# Mutating an antibody Fv against a helix-turn-helix type 11 domain-containing protein

The target was a helix-turn-helix type 11 domain-containing protein from Eubacteriales.

Target sequence: MLEQIRDILLSHNGKRNPITSAEIARKIGIIEDDTHVQTRALILECAQKYKLPLAASNRGYYLISNQQEYDEYMNNLDSRSAGIEERKKIITINFKGGK

Starting Fv, numbered sequentially along each chain: VH: EVKLEESGGGLVQPGGSMKLSCATSGFDWNDLNVDWVRQSPEKGLEWVAEIESPLLGGATYYAESVKGRFTISRDDSKRRVYLQMNTLRAEDTGIYYCTGRPWDSPYLKYWGQGTLVTVSA VL: DVVMTQTPLSLPVSLGNQASISCRSSQSLLYSNGNNYLHWYLQKPGQSPKLLIYKASNRFSGVPDRFSGSGSGTDFTLKISRVEAEDLGVYFCSQSYEKPITFGSGTKLEIK

Computed backbone of the complex, before any changes:
């Protein structure tokens, strides 16, 4: 099963060639409802096992194919991480301020 | 079973404000994209706003006709999405639908029943 | 914005006959991954819209096989092979190739 997912992902190089969780689930014969949680878990396991440079976008998954895509995706992840840290900082200030 | 239920519509004067609420249940909240779509006899179906799933970072997008006046937001603890509508105009009149879709879905998968917003003097 | 043009706007049909609805976009909806980001919705009287066809040709779960979608790029067609009373309502095409998501003006399918 992970080998099937690997072969599917290997045909989706580059940000302009994504594939959705739903499309992958259909190709490997998994029937899920809305979120394809089982399929997403298998995709992440596949990327870890076969060391695939997996990225996610609002159009689905793709393999990072060049430096520009790498930098772009890493910047996106950094921005989301910075936002999480800022939220934690605000929550800490507000909680301590209430005590 | 997934469910979307809109509330907060009603009659409002031009220039007024209104906040719509979308109660969600049965979804995996982390993966849930929510779009607001409105419908009027004059314009048909019109996409209004989107808030991306927390999985993708929760970015917001707006139709040009509402940008600067409307704000989409989410409350993670209540599993609700809101549409704050300010500086309302007659052309904002319509039925407002809350729609839900998975984080990478290209189509509006689940629709609520809609809530009527009437902007009239 | 991508303009979606539906024809006809009104489609009277006898029960059991075929219906065909056209949707044209102002730009190609075919993405580099081979997908057409064109979808069809049905709004039955008194109801909210519901998905029928996604990515031009894929039937959504529970949609009868008498519904079929075809086309690519800028020209798309929805066909109903044998119209039933439950098929009556307004059909919308929609694109999600780029924001804003846009809809056609609708085609009202009604009994002749």
């Amino acid at each position: 099963m992970l080998e099937q997912i690997r072969d599917i992902l290997l045909s989706h190089n580059g940000k302009r060639n994504p594939i959705t969780s739903a499309e992958i689930a259909r190709k490997i014969g998994i029937i899920e409802d809305d979120t394809h949680v089982q399929t997403r878990a298998l995709i992440l396991e596949c990327a870890q096992k076969y060391k695939l440079p997996l990225a996610a976008s609002n159009r689905g998954y793709y393999l990072i194919s060049n430096q520009q895509e790498y930098d772009e995706y890493m910047n996106n992840l950094d921005s989301r991480s910075a936002g999480i840290e800022e939220r934690k900082k605000i929550i800490t200030i507000n909680f301590k301020g209430g005590k | 079973e997934v469910k979307l239920e809109e509330s907060g519509g009603g009659l409002v004067q031009p220039g007024g404000s209104m906040k719509l609420s979308c109660a969600t249940s049965g979804f995996d909240w982390n993966d849930l994209n929510v779009d607001w779509v409105r419908q009027s006899p004059e314009k048909g179906l019109e996409w209004v706003a989107e808030i991306e799933s927390p999985l993708l970072g929760g970015a917001t997008y707006y139709a040009e006709s509402v940008k600067g006046r409307f704000t989409i937001s989410r409350d993670d603890s209540k599993r609700r999405v809101y549409l704050q509508m300010n500086t309302l105009r007659a052309e904002d009149t319509g039925i407002y639908y809350c729609t839900g879709r998975p984080w990478d879905s290209p189509y509006l998968k689940y629709w609520g029943q809609g809530t009527l917003v009437t902007v009239s003097a | 914005d991508v303009v979606m043009t539906q024809t006809p706007l009104s489609l009277p049909v006898s029960l059991g006959n075929q219906a065909s609805i056209s949707c044209r976009s102002s730009q190609s909806l075919l993405y580099s991954n081979g997908n057409n980001y064109l979808h069809w919705y049905l709004q039955k009287p008194g109801q909210s819209p519901k998905l029928l066809i996604y990515k031009a040709s894929n039937r959504f779960s529970g949609v009868p096989d008498r519904f079929s979608g075809s086309g690519s790029g800028t020209d798309f067609t929805l066909k109903i092979s044998r119209v039933e009373a439950e098929d009556l309502g307004v059909y919308f095409c929609s694109q999600s190739y780029e924001k804003p998501i846009t809809f056609g003006s609708g085609t009202k399918l009604e009994i002749k």

All structures and binding changes here were predicted by computer, and none was measured.

## Heavy Asp31Gln and Asp104Trp, light Asn33Pro

Heavy Asp31 formed a salt bridge with target Arg40, heavy Asp104 hydrogen-bonded to target Ser21, and light Asn33 to the backbone of target Pro18. The mutant was predicted to bind far less tightly than the starting baseline. It could not be placed reliably, perhaps because three polar anchors went at once.

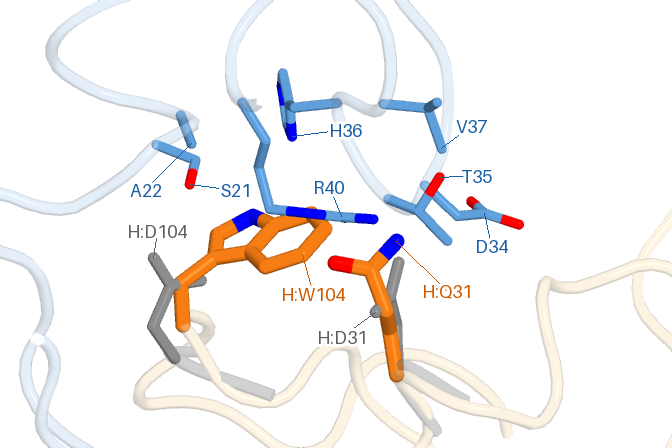
Heavy Asp104Trp and Asp31Gln overlaid on the earlier pose near target Ser21 and Arg40, with old side chains gray, new ones orange and target residues blue. The close-ups each come from a single predicted structure, whose polar contacts are dashed; a bond that most other predictions lack is treated as absent in the text.

## Heavy Leu55Phe and Asp104Glu, light Ser32Gly

Heavy Leu55 made a backbone hydrogen bond to target Arg80, heavy Asp104 engaged target Thr20 and Ser21, and light Ser32 lay against target Arg16. This mutant won on predicted affinity and became the baseline.

Heavy Phe55 added packing on target Ala56, and light Gly32 bonded to target Arg16 backbone to backbone. Heavy Glu104 kept the Ser21 bonds and reached the backbone of target Ala22. The extra methylene probably helped, since backbone amides at the start of a helix welcome a carboxylate.

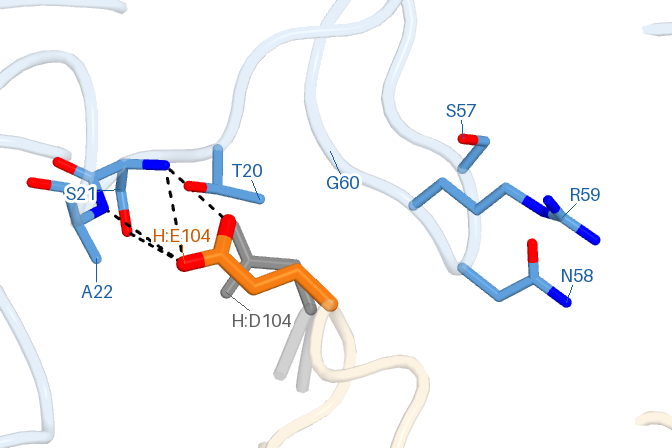
Heavy Asp104Glu beside target Thr20, Ser21 and Ala22.

## Heavy Pro54Thr and Gly57Leu, light Tyr97Phe

Heavy Pro54 and Gly57 grazed target Arg80, while light Tyr97 hydrogen-bonded to target Arg16 and Arg59. Predicted affinity fell, and the baseline stood.

Heavy Leu57 gained a backbone bond to target Arg80, but heavy Phe55 lost its own, suggesting that replacing proline and glycine had reshaped CDR-H2. Light Phe97, lacking the hydroxyl, only packed against target Arg16.

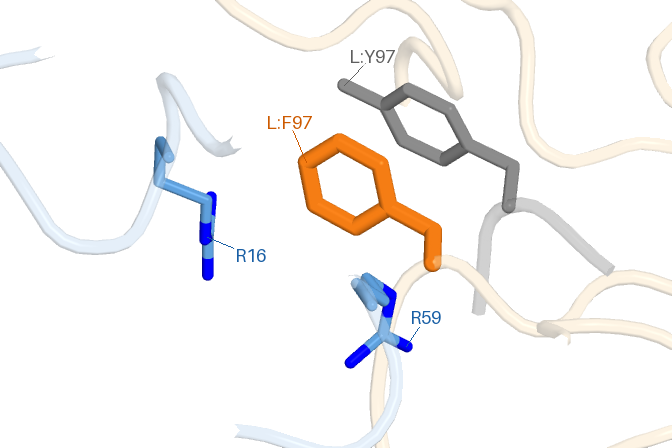
Light Tyr97Phe with target Arg16 and Arg59.

## Heavy Asp31Glu and Trp103Phe, light Asn33Asp

Heavy Asp31 paired with target Arg40, and light Asn33 bonded to target Arg16 and Pro18. Heavy Trp103, in CDR-H3, covered target Arg40, Ala56, Ser57, Gly60 and Tyr61. One would expect much weaker binding from this mutant, and it was dropped.

Heavy Glu31 kept the salt bridge, but heavy Phe103 missed target Ala56 and Gly60, and light Asp33 lost the Pro18 bond. A single ring was probably too small for the indole's patch.

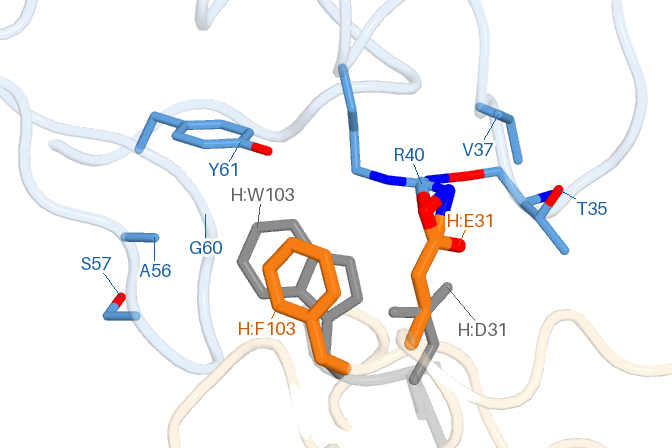
Heavy Trp103Phe and Asp31Glu near target Arg40, Ala56 and Tyr61.

## Heavy Leu56Arg, light Tyr31Val and Asn35Asp

Heavy Leu56 rested on target Ala56, Ser57 and Asn58. Light Tyr31 lay against target Arg16, Pro18 and Arg59, and light Asn35 hydrogen-bonded to target Glu23. Predicted affinity was severely compromised, so the baseline stayed.

No dependable pose emerged. Plausibly, valine offered too little surface, and the new charges faced like charges at target Arg80 and Glu23.

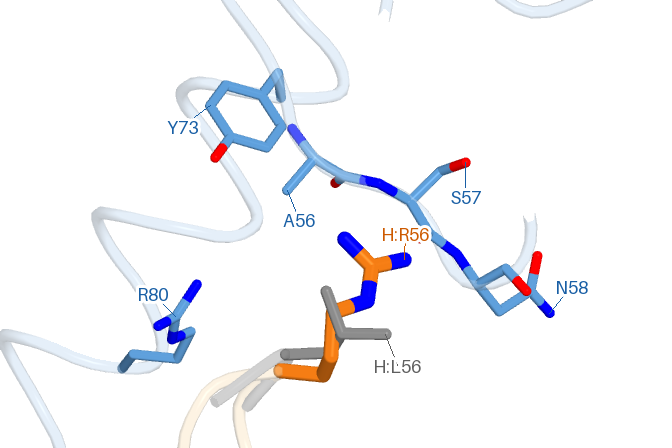
Heavy Leu56Arg overlaid on the earlier pose near target Ala56, Asn58 and Arg80.

## Heavy Asp28Thr, light Asn33Asp and Tyr97Glu

Heavy Asp28 only brushed target Thr35. Light Asn33 bonded to target Arg16 and Pro18, and light Tyr97 to target Arg16 and Arg59. The modelled complex was tighter, making this the new baseline.

The contacts did not explain the gain. Heavy Thr28 stayed peripheral, light Asp33 lost the Pro18 bond, and light Glu97 kept only the backbone bond to target Arg59. Extra negative charge near the two arginines may have helped. Light Asn33Asp evidently need not have caused the earlier loss.

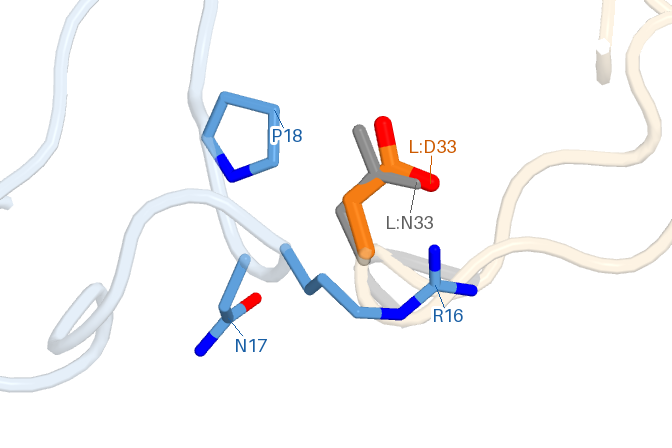
Light Asn33Asp beside target Arg16, Asn17 and Pro18.

## Heavy Arg101His and Lys109Ser, light Asn35His

Heavy Lys109 formed a salt bridge with target Asp34, while heavy Arg101 and light Asn35 had no stable partner. The mutant came out ahead on predicted affinity and was carried forward as the baseline.

The salt bridge disappeared, heavy His101 made no lasting contact, and light His35 just reached target Glu23. Light Tyr31 gained a bond to the backbone of target Lys15. Shedding two positive charges may have suited this arginine-rich site.

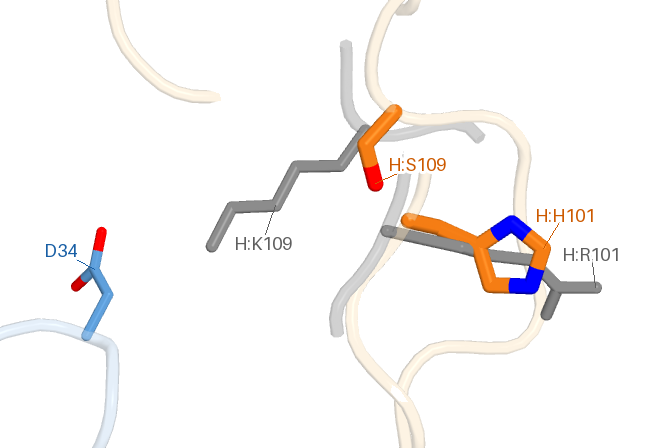
Heavy Lys109Ser and Arg101His with target Asp34.

## Heavy Leu56Phe, light Tyr31Trp and His35Glu

Heavy Leu56 sat on target Ala56 through Asn58, light Tyr31 against target Lys15, Arg16, Pro18 and Arg59, and light His35 at the edge of target Glu23. Computed affinity dropped sharply, and the baseline was kept.

The pose became uncertain. The larger rings may not have fitted, and light Glu35 may have repelled target Glu23.

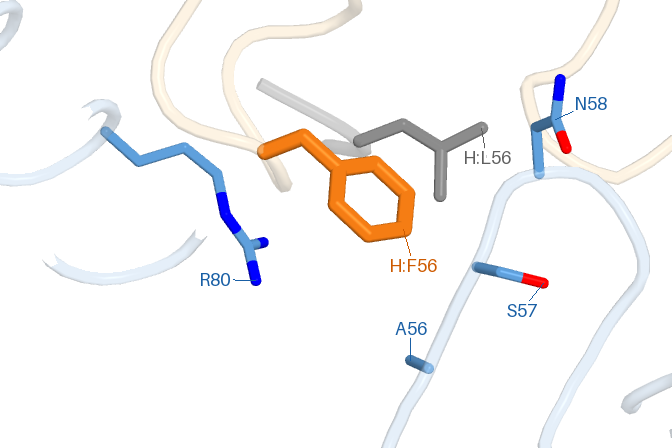
Heavy Leu56Phe near target Ala56, Ser57 and Asn58.

## Heavy Trp103Tyr and Ser105Thr, light Gly32Glu

Heavy Trp103 spanned the patch from target Arg40 to Tyr61. Heavy Ser105 skimmed target Asn58, and light Gly32 skimmed target Arg16 and Asn17. Much weaker binding was expected, leaving the baseline unchanged.

Heavy Tyr103 hydrogen-bonded to target Tyr61 and light Glu32 paired with target Arg16, but the Fv shifted. Both heavy Tyr103 and Leu56 lost target Ser57, so the new bonds apparently could not repay the lost packing.

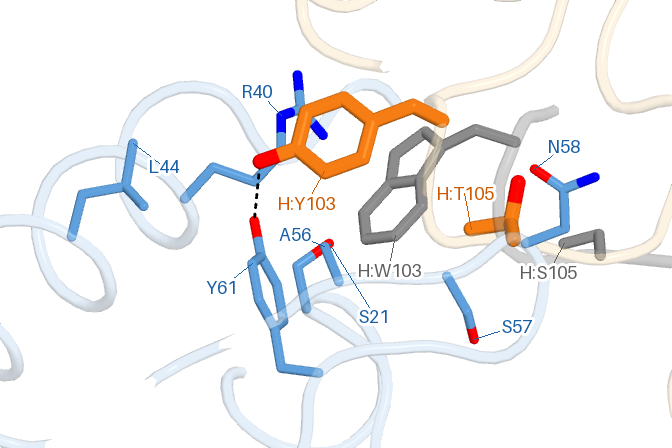
Heavy Trp103Tyr and Ser105Thr near target Arg40, Asn58 and Tyr61.

## Heavy Leu56Ala and Glu104Leu, light Gly32Tyr

Heavy Leu56 covered target Ala56 through Asn58, heavy Glu104 bonded to target Ser21 and Ala22, and light Gly32 lay near target Arg16. Predicted affinity suffered badly, and the mutant was discarded.

It had no convincing pose. Leucine cannot replace a carboxylate's hydrogen bonds, alanine probably left a gap, and tyrosine may have crowded CDR-L1.

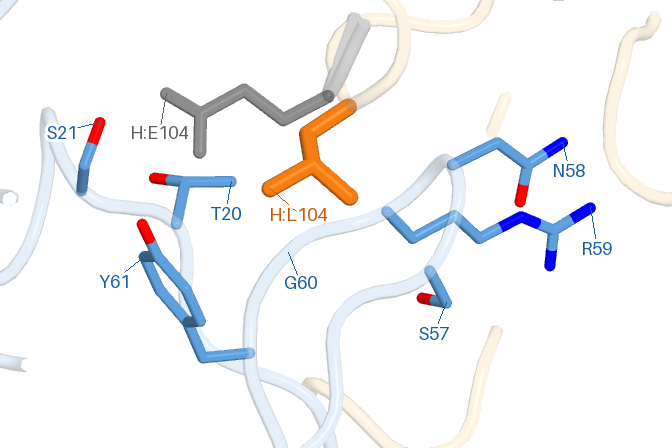
Heavy Glu104Leu overlaid on the earlier pose near target Thr20 and Ser21.

## Heavy Asp31Glu and Phe55Leu, light Asp33Glu

Heavy Asp31 paired with target Arg40, heavy Phe55 touched target Ala56 and Arg80, and light Asp33 held target Arg16 and Pro18. The complex was predicted to be far weaker than the baseline, which remained.

The Arg40 bridge survived, but heavy Leu55 and Leu56 both lost target Ala56. Light Glu33 gave up its backbone bond and the Pro18 packing. The damage probably came from loosening two patches together.

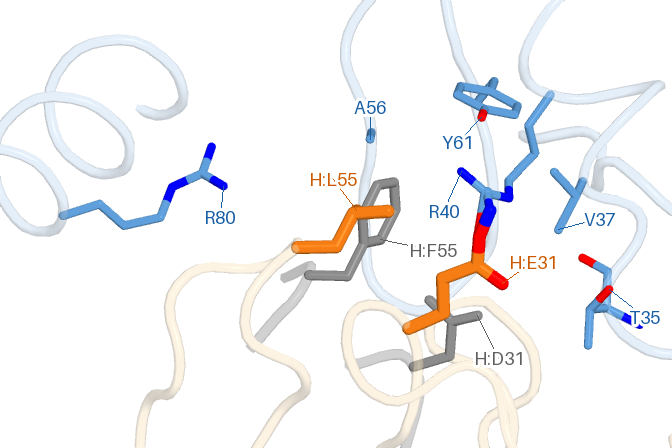
Heavy Phe55Leu and Asp31Glu near target Arg40, Ala56 and Arg80.

## Heavy Glu104Asp, light Glu97Phe and Glu98Asp

Heavy Glu104 bonded to target Ser21 and Ala22. In this baseline light Glu97 formed a salt bridge with target Arg16, while light Glu98 grazed target Arg59. The mutant lost on predicted affinity and was not kept.

Heavy Asp104 fell short of target Ala22, light Phe97 forfeited the bridge, and light Asp98 made no regular contact. Both reach and charge seemed to matter.

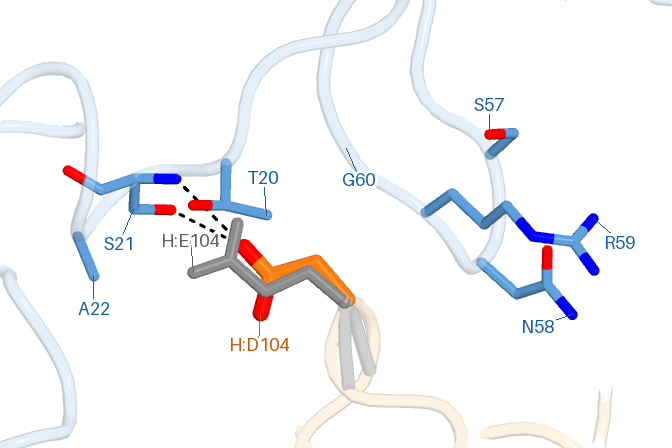
Heavy Glu104Asp beside target Ser21 and Ala22.

## Heavy Phe55Glu, light Gly32His and Glu97Asp

Heavy Phe55 packed against target Ala56, light Gly32 bordered target Arg16, and light Glu97 paired with that arginine. Modelled affinity was greatly lowered, and the baseline held.

No pose was trustworthy. Putting a carboxylate on a nonpolar contact may have been costly, so adding acid was no general recipe.

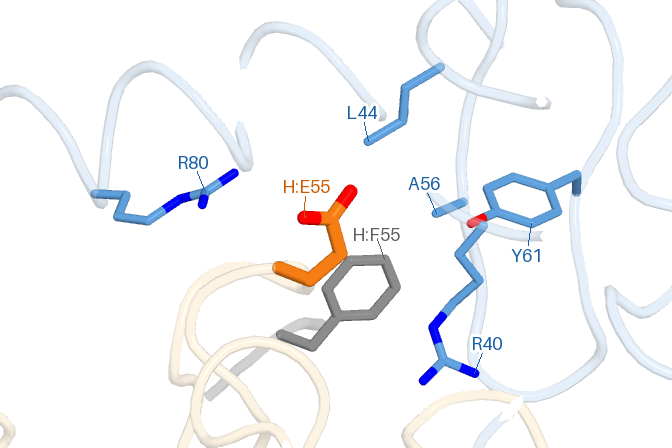
Heavy Phe55Glu near target Arg40, Ala56 and Arg80.

## Heavy Asp31Ser and Leu56Tyr, light Tyr31Trp

Heavy Asp31 bridged to target Arg40, heavy Leu56 lay on target Ala56 through Asn58, and light Tyr31 met target Arg16, Pro18 and Arg59. This mutant was expected to bind far more weakly and was set aside.

Its placement was unresolved. Serine removed the charge facing target Arg40, and the bulkier aromatics may have disturbed close packing.

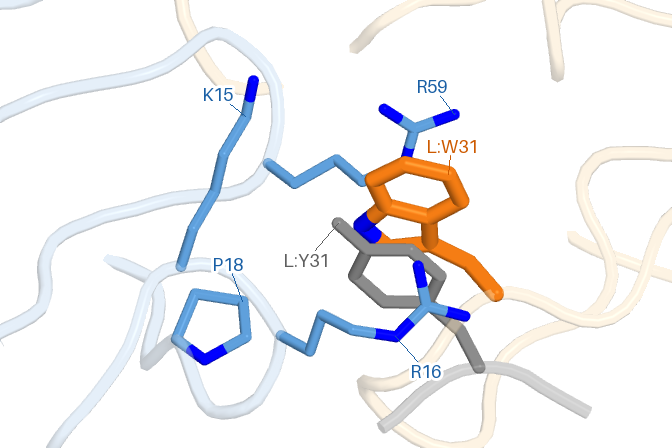
Light Tyr31Trp among target Lys15, Arg16, Pro18 and Arg59.

## Heavy Phe55Gly and Ser105Thr, light Glu98Leu

Heavy Phe55 contacted target Ala56 and Arg80, while heavy Ser105 and light Glu98 lightly touched target Asn58 and Arg59, respectively. Predicted affinity was heavily impaired, so the baseline was retained.

Heavy Gly55 kept the backbone bond to target Arg80 but lost Ala56. Heavy Trp103 also lost target Ala56, Ser57 and Gly60, hinting that the phenyl ring had helped seat the indole.

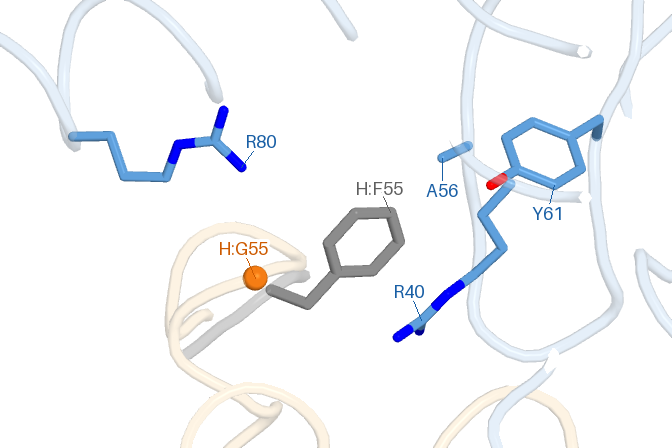
Heavy Phe55Gly near target Ala56, Tyr61 and Arg80.

## Heavy Glu104Asp, light Gly32Thr and Glu97Leu

Heavy Glu104 engaged target Ser21 and Ala22, light Gly32 sat beside target Arg16, and light Glu97 bridged to it. The predicted complex was much less tight, and the baseline stood.

Heavy Asp104 gained a salt bridge with target Arg40 but lost Ala22. Light Thr32 bonded to target Arg16, yet light Leu97 lost the bridge and light Tyr31 slipped off target Lys15 and Arg16. These losses presumably outweighed the gains.

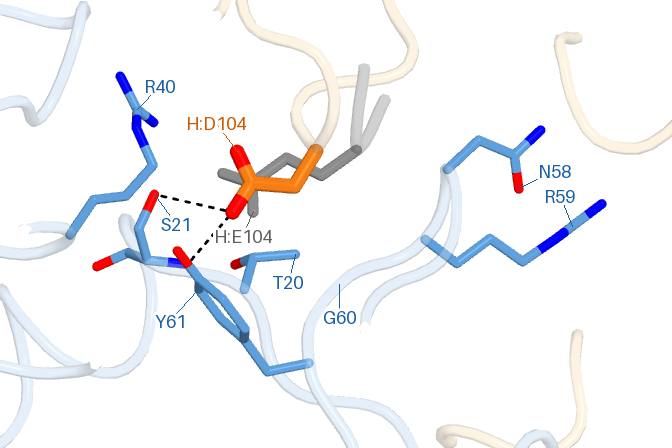
Heavy Glu104Asp near target Thr20, Ser21 and Arg40.

## What the predictions favored

The best design carried heavy Asp28Thr, Leu55Phe, Arg101His, Asp104Glu and Lys109Ser, with light Ser32Gly, Asn33Asp, Asn35His and Tyr97Glu. It had a confidently modelled interface and was predicted to bind far better than the starting Fv.

Final sequence: VH: EVKLEESGGGLVQPGGSMKLSCATSGFTWNDLNVDWVRQSPEKGLEWVAEIESPFLGGATYYAESVKGRFTISRDDSKRRVYLQMNTLRAEDTGIYYCTGHPWESPYLSYWGQGTLVTVSA VL: DVVMTQTPLSLPVSLGNQASISCRSSQSLLYGDGHNYLHWYLQKPGQSPKLLIYKASNRFSGVPDRFSGSGSGTDFTLKISRVEAEDLGVYFCSQSEEKPITFGSGTKLEIK

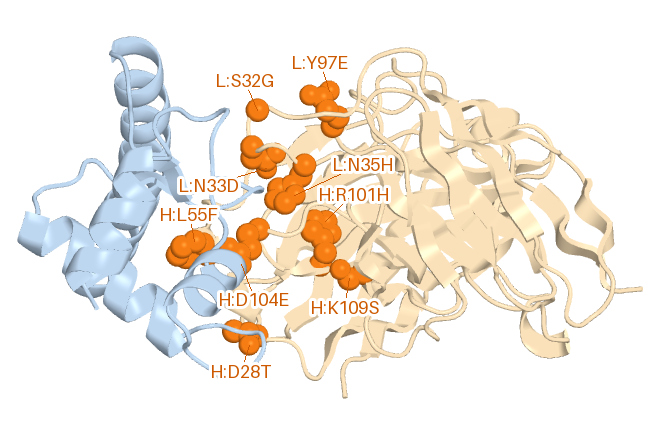
The final complex, with the target pale blue, the binder pale orange and side chains that differ from the start as orange spheres.

Because mutations always came in threes, each preference is an inference. The predictions favored a hydrophobic core of heavy Phe55, Leu56 and Trp103 over target Ala56 and its neighbors, with light Tyr31 against target Arg16, Pro18 and Arg59. Around these they favored well-placed acids: heavy Asp31 for target Arg40, heavy Glu104 for target Ser21 and Ala22, and light Glu97 for target Arg16. CDR-L1 did best with light Gly32 and the short Asp33, and the salt bridge to target Asp34 proved dispensable.

They disfavored smaller side chains at heavy 55 and 103, every replacement tried for heavy Leu56 or light Tyr31, bulk at light 32, and neutralizing or resizing those three acids. New polar contacts generally did not pay when existing packing was lost.